The antibody Fv covered a helical stretch of an actinomycete methyltransferase, together with the adjoining loop and strand, a surface where leucines and an isoleucine lay beside aspartates and arginines. All structures and binding effects described here were computed, and none has been tested experimentally.

The target sequence was: MTDGWSWEYDPDERHVVAGLPGEAVIEVERLAGQLAILGRDALDAGRGRLEGGGLRTLDLFGGRGFLTFLVIERLERVFVVRVVWYG

The starting Fv was: VH: QVQLVQSGAEVKKPGSSVKVSCKASGYTFTDTLISWVRQAPGQGLEYLGYINPESGNTNYNDKFKGRVTITADKSTSTAYMELSSLRSEDTAVYYCARSFQITGNFIITVWGQGTMVTVSS VL: DVVMTQSPLSLPVTLGQPASISCRSSQSLVDSYGETYLYWFQQRPGQSPRRLIYKASNRQSGVPDRFSGSGSGTDFTLKISRVEAEDVGVYYCMQQIQMPVTFGQGTKLEIK

Predicted complex (target, then binder):
Amino acid sequence: MTDGWSWEYDPDERHVVAGLPGEAVIEVERLAGQLAILGRDALDAGRGRLEGGGLRTLDLFGGRGFLTFLVIERLERVFVVRVVWYG
Amino acid sequence: QVQLVQSGAEVKKPGSSVKVSCKASGYTFTDTLISWVRQAPGQGLEYLGYINPESGNTNYNDKFKGRVTITADKSTSTAYMELSSLRSEDTAVYYCARSFQITGNFIITVWGQGTMVTVSS
Amino acid sequence: DVVMTQSPLSLPVTLGQPASISCRSSQSLVDSYGETYLYWFQQRPGQSPRRLIYKASNRQSGVPDRFSGSGSGTDFTLKISRVEAEDVGVYYCMQQIQMPVTFGQGTKLEIK
């Protein structure tokens, strides 16, 4: 059973991943799932400031793109905020 | 509630093999890696390898090349580590651990209770 | 492989006094983005290791604030500001800048 953590796109799926190729979206959702399973430990993943609850970045496919995410412990949520895809 | 429960202690002769089990509960077994780490008496921890239970893909520490085999059974949510051609220096406590590999980050979160393997003549 | 060297290997401490454990790596643990891949684990007697500090200086949830980590590059320190009886155990540093992950030899903390 999960411990209540989940992930979602912010503001929604269309704004974050519309127009991206399917392989990119699949990898984004795989990584987001992993972050949700990590819960608070998702702060260990990626790069960026830890202070002030700042956005963190994970590369896609070793640099073919990246996603940014936010960990909100009080909400038990990981928000995927932006995806950039270079191809 | 995430829990990894390992099989019991083993006493083995040099040249034989040991297979340690690691049963996972409290999460979806195929969503994360299972890693194996050992600790010889009075020594530090040593990484053996991992398995991705969904794909069956493995990563092994080259130090153990050819002697370690890590497998997973999705139907029982159980990972296994088999070490062959045992030597006395393989005497150690063997741990499984729930792990993640997230784009250049390898993260270990939950450890099993450990399995003592003693290799003696 | 990245070699991790801890000192001291044995650390007797009086209750209520500070403790400090050093960890040195054979190469930098800082990546090109400035992230540091140095971790501290505690193993209490008869228990599995648990993570105390991630990314050199960040406390794992549930770890008392008397534990702190510092350092960068190849030199790292774990400090306990006031040692308590429950702190007895072995402390390990670990790197994951590259595979295989490797650990220090461990520092056994005891109450003298």
């Amino acid at each position: 059973m999960t411990d209540g953590w989940s992930w979602e796109y912010d503001p929604d799926e269309r704004h974050v991943v519309a127009g991206l190729p399917g392989e990119a979206v699949i990898e984004v959702e795989r990584l987001a799932g992993q972050l949700a399973i990590l819960g608070r430990d998702a702060l260990d993943a990626g790069r960026g400031r830890l202070e002030g609850g700042g956005l963190r970045t994970l590369d896609l496919f070793g640099g073919r793109g990246f996603l940014t995410f936010l960990v909100i412990e009080r909400l038990e949520r990981v928000f995927v905020v932006r995806v950039v895809w270079y191809g | 509630q995430v829990q990894l429960v390992q099989s019991g202690a083993e006493v083995k002769k040099p040249g034989s093999s040991v297979k340690v089990s690691c049963k996972a509960s409290g999460y979806t077994f195929t969503d994360t890696l299972i890693s194996w780490v050992r600790q010889a008496p009075g020594q530090g921890l040593e990484y053996l390898g991992y398995i991705n239970p969904e794909s069956g893909n493995t990563n092994y520490n080259d130090k153990f090349k050819g002697r370690v085999t890590i497998t997973a059974d999705k139907s029982t949510s159980t990972a296994y580590m088999e070490l062959s051609s045992l030597r006395s220096e393989d005497t150690a406590v063997y741990y499984c651990a729930r792990s993640f590999q997230i784009t250049g980050n390898f993260i270990i979160t939950v450890w099993g209770q450990g399995t003592m393997v003693t290799v003696s003549s | 492989d990245v070699v991790m060297t801890q000192s001291p290997l044995s650390l007797p401490v009086t209750l209520g006094q500070p403790a400090s454990i050093s960890c040195r790596s054979s190469q930098s643990l800082v990546d090109s983005y400035g992230e540091t891949y140095l971790y501290w684990f505690q193993q209490r007697p008869g228990q599995s290791p648990r993570r105390l500090i991630y990314k050199a200086s960040n406390r794992q949830s549930g770890v008392p604030d008397r534990f702190s980590g510092s350092g960068s590059g190849t030199d790292f320190t774990l400090k306990i500001s006031r040692v308590e009886a429950e702190d007895v155990g072995v402390y390990y540093c670990m790197q994951q800048i590259q595979m295989p992950v490797t650990f220090g030899q461990g520092t056994k903390l005891e109450i003298k």

Numbering is sequential along each chain. Binder residues carry VH or VL, and residues without a prefix belong to the target. At the outset, CDR-H3 lay against I37, L38, A45 and L58, while VL met the more polar stretch from R40 to R56.

The first step combined VH F100M and VH N105L, and predicted recognition of the target was poorer than in the starting design. In CDR-H3, VH F100 had rested on Q34, I37 and L38, while VH N105 had grazed D44, A45 and G46. The variant could not be placed reliably, so there were no new contacts to show which mutation was responsible.

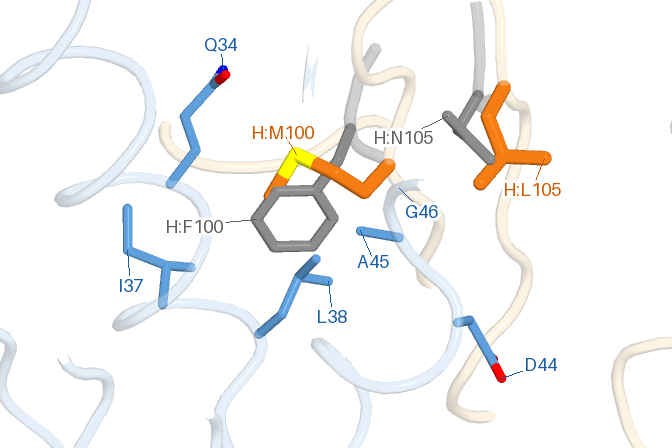
VH F100M and VH N105L near Q34, I37, L38 and D44 to G46, with old side chains gray, new ones orange and target residues blue. Here and below, any dashes link polar atoms that lie close in one sampled model; only those that persist from model to model count as bonds in the text.

Per the model, VH T103K with VH T109I probably impaired recognition. VH T103 had lain against D59 and hydrogen-bonded to its backbone, and VH T109 had brushed L38 and D41. A long lysine may have fitted badly beside the strand, but with two CDR-H3 changes and no dependable pose, that remained a guess.

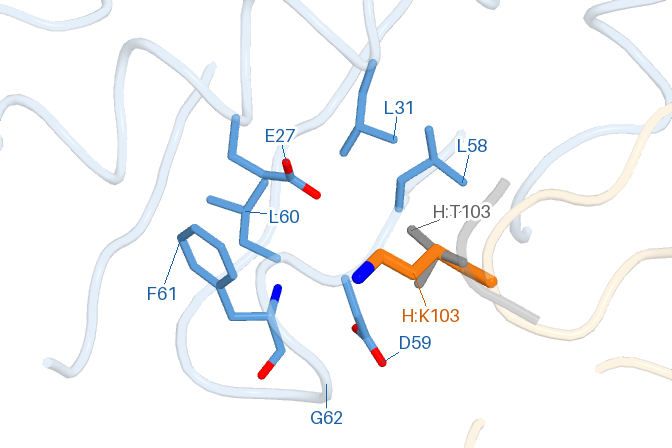
VH T103K beside E27, L31 and the stretch from L58 to G62.

With VL Q60D, in CDR-L2, the binder was predicted to hold the target more firmly. The glutamine's hydrogen bond to D41 gave way to two neighboring negative charges, and VH T103 lost its bond to the D59 backbone. Framework residue VL R51 did settle against D44, but the contacts did not readily explain the gain. This variant became the current lead.

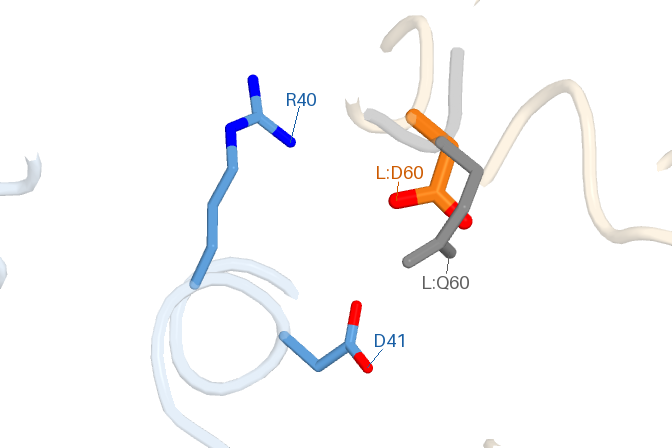
VL Q60D beside R40 and D41.

Together, VL Y54R and VL S61Q decreased the computed affinity. The framework tyrosine had spread across L43, D44 and L50, whereas arginine reached only D44, forming a salt bridge. Meanwhile D44 lost its hydrogen bond with VL Y39 and its salt bridge with VL R51, so the arginine may have displaced existing partners. VL Q61 added a hydrogen bond to R40, but neither mutation was kept.

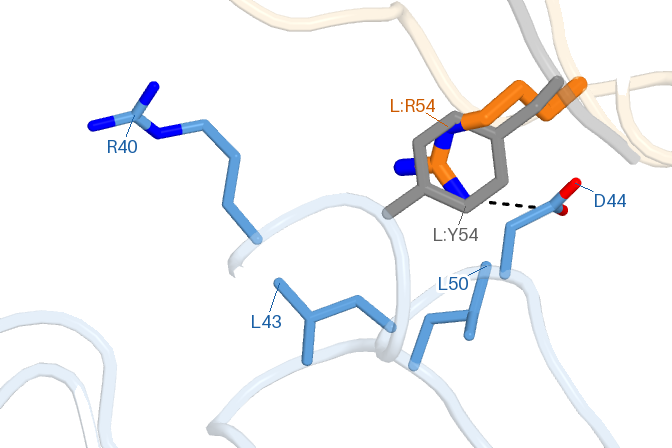
VL Y54R with R40, L43, D44 and L50.

VH G104N and VL V101L left the modeled hold tighter than in the current lead. Neither position, in CDR-H3 and CDR-L3 respectively, touched the target steadily before or after. However, VH I102 gained contact with A45, and VH T103 with L31 and L58, while VL Y54 and VL N58 let go of L50. The benefit was perhaps indirect, through the seating of CDR-H3. Both mutations were carried forward.

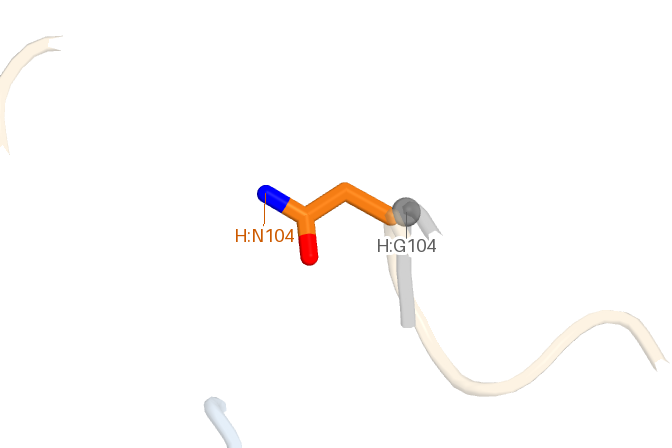
VH G104N, with no target residue near enough to be drawn.

In the VH I107A variant, predicted recognition was far poorer than in the current lead. This CDR-H3 isoleucine had spanned L38, D44 and A45, where the hydrophobic patch met the polar one. With alanine, no trustworthy pose emerged. A lone methyl group presumably could not fill the space occupied by the branched side chain.

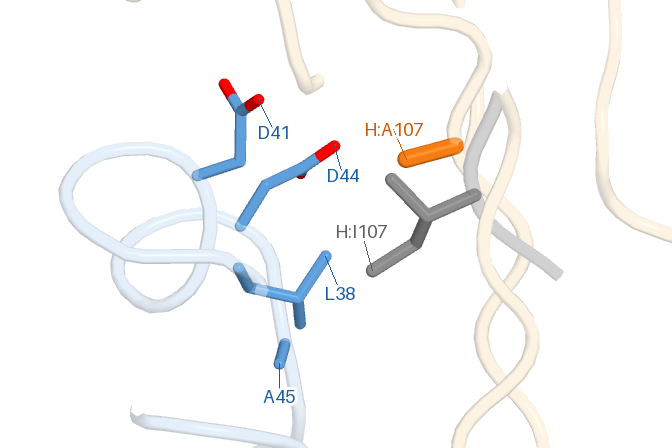
VH I107A among L38, D41, D44 and A45.

According to the model, VH R98K with VL S61F probably impaired recognition severely. VH R98 had only skimmed I37, and lysine made no lasting contact. In CDR-L2, phenylalanine leaned on R40 and E73 but could not keep the hydrogen bond that the serine by then made to R40. VH I102 also shifted from L38 and A45 toward L31 and L35. Either mutation could have caused the decline.

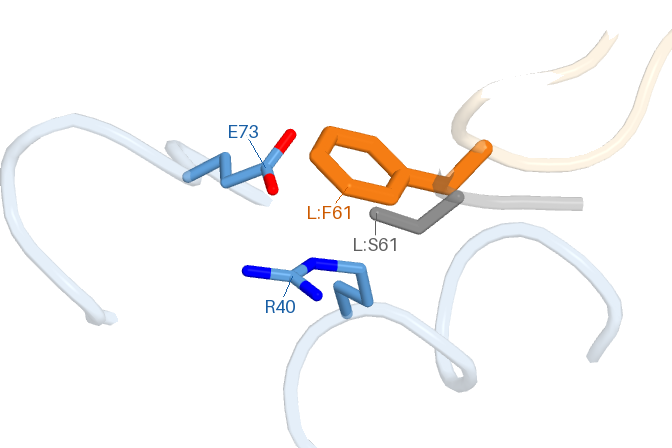
VL S61F next to R40 and E73.

With VL Y54M alone, the binder was expected to hold the target much less firmly. Tyrosine had covered L43 and D44, and methionine retained only D44. The salt bridge from VL E35 to R56 disappeared too, although VL N58 regained L50. This suggested that the broad, rigid ring supported the surrounding interface in a way that a flexible chain could not.

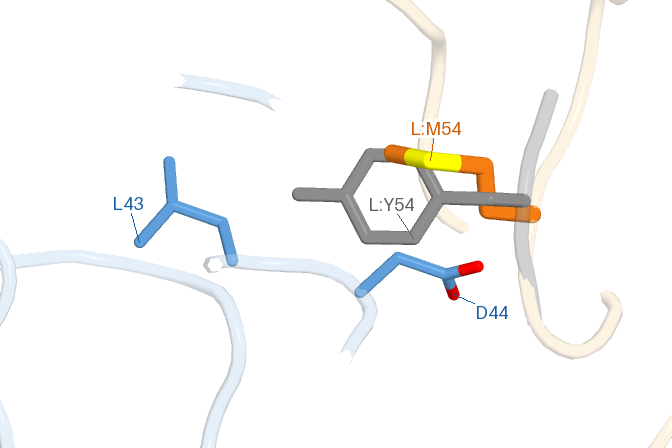
VL Y54M against L43 and D44.

Combining VH D31T with VH T103R sharply decreased predicted affinity. In CDR-H1, VH T31 stayed on I37, but the backbone hydrogen bond to Q34 was lost. VH R103 kept contact with L31 and L58, bonded to the D59 backbone and formed a salt bridge with E27. It also brought positive charge close to R30, and VH I102 came off Q34 and L38. Those costs may have outweighed the new polar contacts.

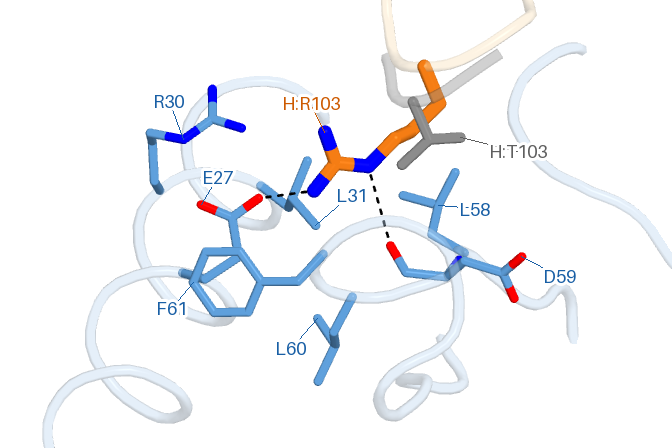
VH T103R with E27, R30, L31, L58 and D59.

VH F100M paired with VH N105T left the computed hold about as it was. Methionine kept the phenylalanine's contacts with I37 and L38 and added Q34. Threonine lay against D44 and A45 but lacked the hydrogen bonds that the asparagine made to the D44 and G46 backbone in the current lead. Gains and losses may have canceled, and the pair was not retained.

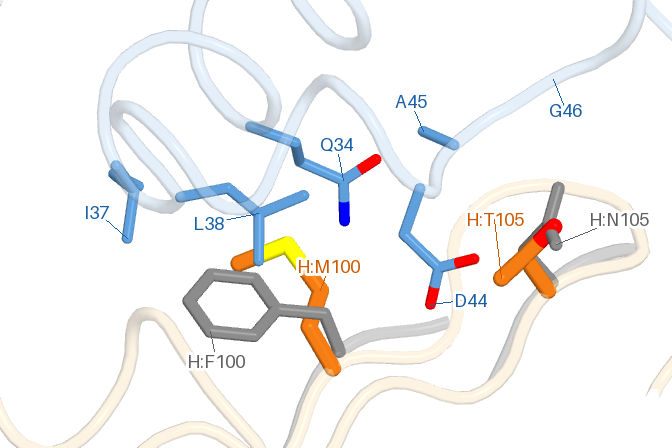
VH F100M and VH N105T near Q34, I37, L38 and D44 to G46.

In the variant carrying VH F100M and VH T103V, predicted recognition improved over the current lead. Methionine again reached Q34 as well as I37 and L38, and valine took over the threonine's contacts with L31 and L58. Replacing a hydroxyl with a methyl plausibly suited those leucines. Nearby, VH I102 gained L31 and L35 while losing A45, and the backbone hydrogen bond to Q34 passed from VH D31 to VH Q101. Both mutations entered the current lead.

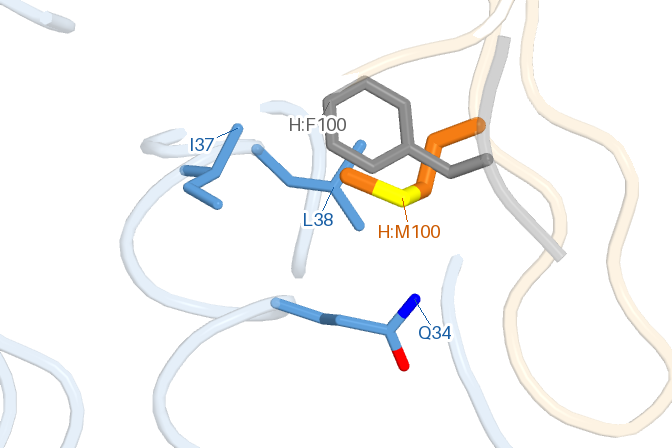
VH F100M against Q34, I37 and L38.

The model indicated that VL Y39M with VL S61F probably weakened recognition greatly. VL Y39, in CDR-L1, had pressed against D44 and hydrogen-bonded to it, whereas methionine had no hydroxyl to offer and scarcely reached it. VL F61 covered R40, L43 and E73, a patch the serine had hardly engaged. That extra contact apparently did not compensate, or was itself unfavorable.

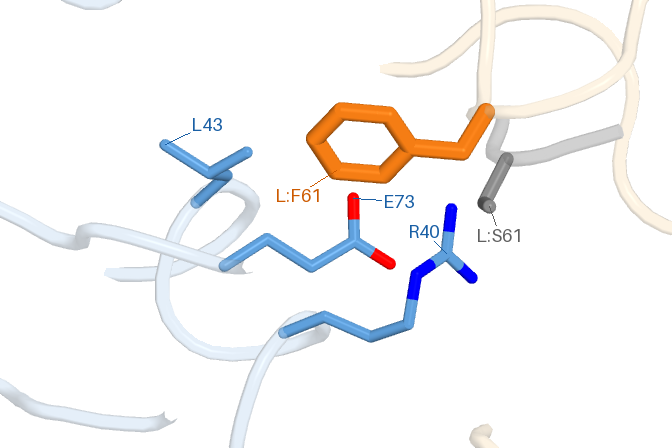
VL S61F with R40, L43 and E73.

With VL E35D, the modeled binder held the target less firmly. This CDR-L1 residue still lay on R47 and bonded to the G48 backbone, but its salt bridge to R56 was gone, as was the one between VL K55 and D44. Aspartate carries the same charge on a chain one methylene shorter, so reach was the likely problem.

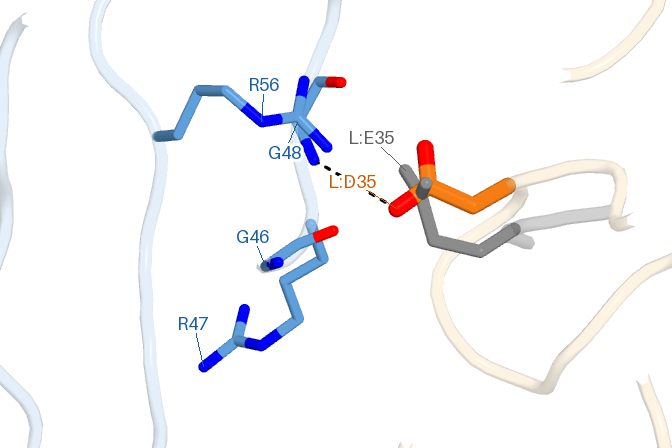
VL E35D beside G46, R47, G48 and R56.

Introducing VL Y33T and VL Y54V greatly decreased the expected affinity. In CDR-L1, threonine stayed against R47 but lost the tyrosine's hydrogen bond to D59. VL V54 touched only D44, giving up L43 and L50. Both replacements seemed too short to do the work of a tyrosine, though their effects could not be separated.

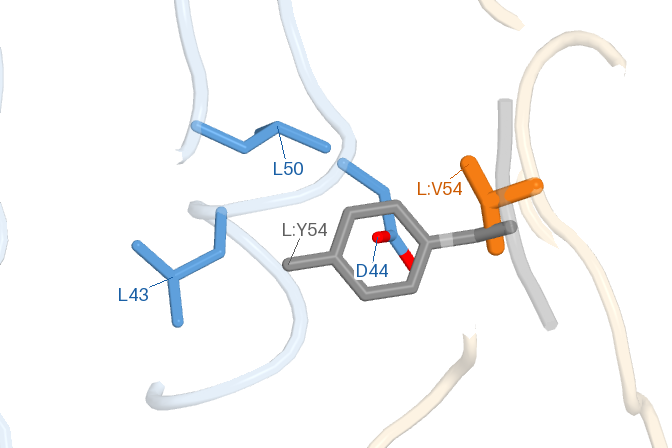
VL Y54V with L43, D44 and L50.

VH P53L and VH V103T left the predicted hold looser than in the current lead. Neither proline nor leucine at the CDR-H2 position engaged the target steadily, though VH D31 moved from I37 toward Q34 and R30. Threonine touched L31 and L58 as valine had. The result fitted a preference for a nonpolar side chain there, but losing the proline's rigidity could also have mattered.

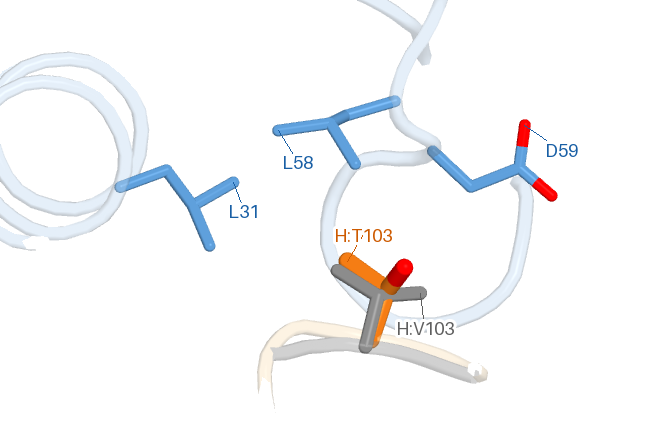
VH V103T beside L31, L58 and D59.

The best design of the series therefore carried VH F100M, VH T103V, VH G104N, VL Q60D and VL V101L. It had a confidently modeled interface and ranked far above the start in predicted binding.

Its sequence was: VH: QVQLVQSGAEVKKPGSSVKVSCKASGYTFTDTLISWVRQAPGQGLEYLGYINPESGNTNYNDKFKGRVTITADKSTSTAYMELSSLRSEDTAVYYCARSMQIVNNFIITVWGQGTMVTVSS VL: DVVMTQSPLSLPVTLGQPASISCRSSQSLVDSYGETYLYWFQQRPGQSPRRLIYKASNRDSGVPDRFSGSGSGTDFTLKISRVEAEDVGVYYCMQQIQMPLTFGQGTKLEIK

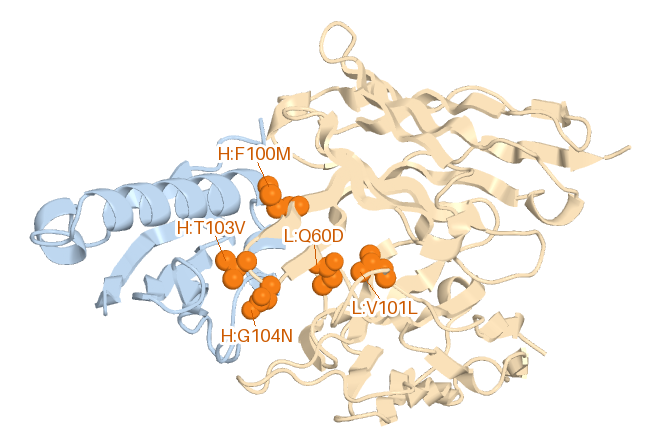
The whole final complex, with the target pale blue, the binder pale orange and side chains that differ from the start as orange spheres.

Overall, the predictions favored a largely nonpolar CDR-H3 face over L31, L35, I37, L38 and L58. That meant a bulky aliphatic residue at VH I107, with VH I102 among the leucines, methionine or phenylalanine at VH 100, and probably valine at VH 103. On the polar side, they favored the ring of VL Y54 across L43 and D44, and the full reach of VL E35 toward R56. The best model also surrounded D44 with VL Y39, VL R51, VL K55 and VH N105, and bonded VL Y33 to D59. VL D60 and the pair of VH N104 and VL L101 were preferred for less evident reasons.

The predictions argued most directly against shortening VH I107 or VL E35 and against replacing VL Y54. Long cationic side chains at VH 103, phenylalanine at VL 61 and loss of either CDR-L1 tyrosine that bonded to the target also looked worth avoiding, although each was seen only alongside another mutation.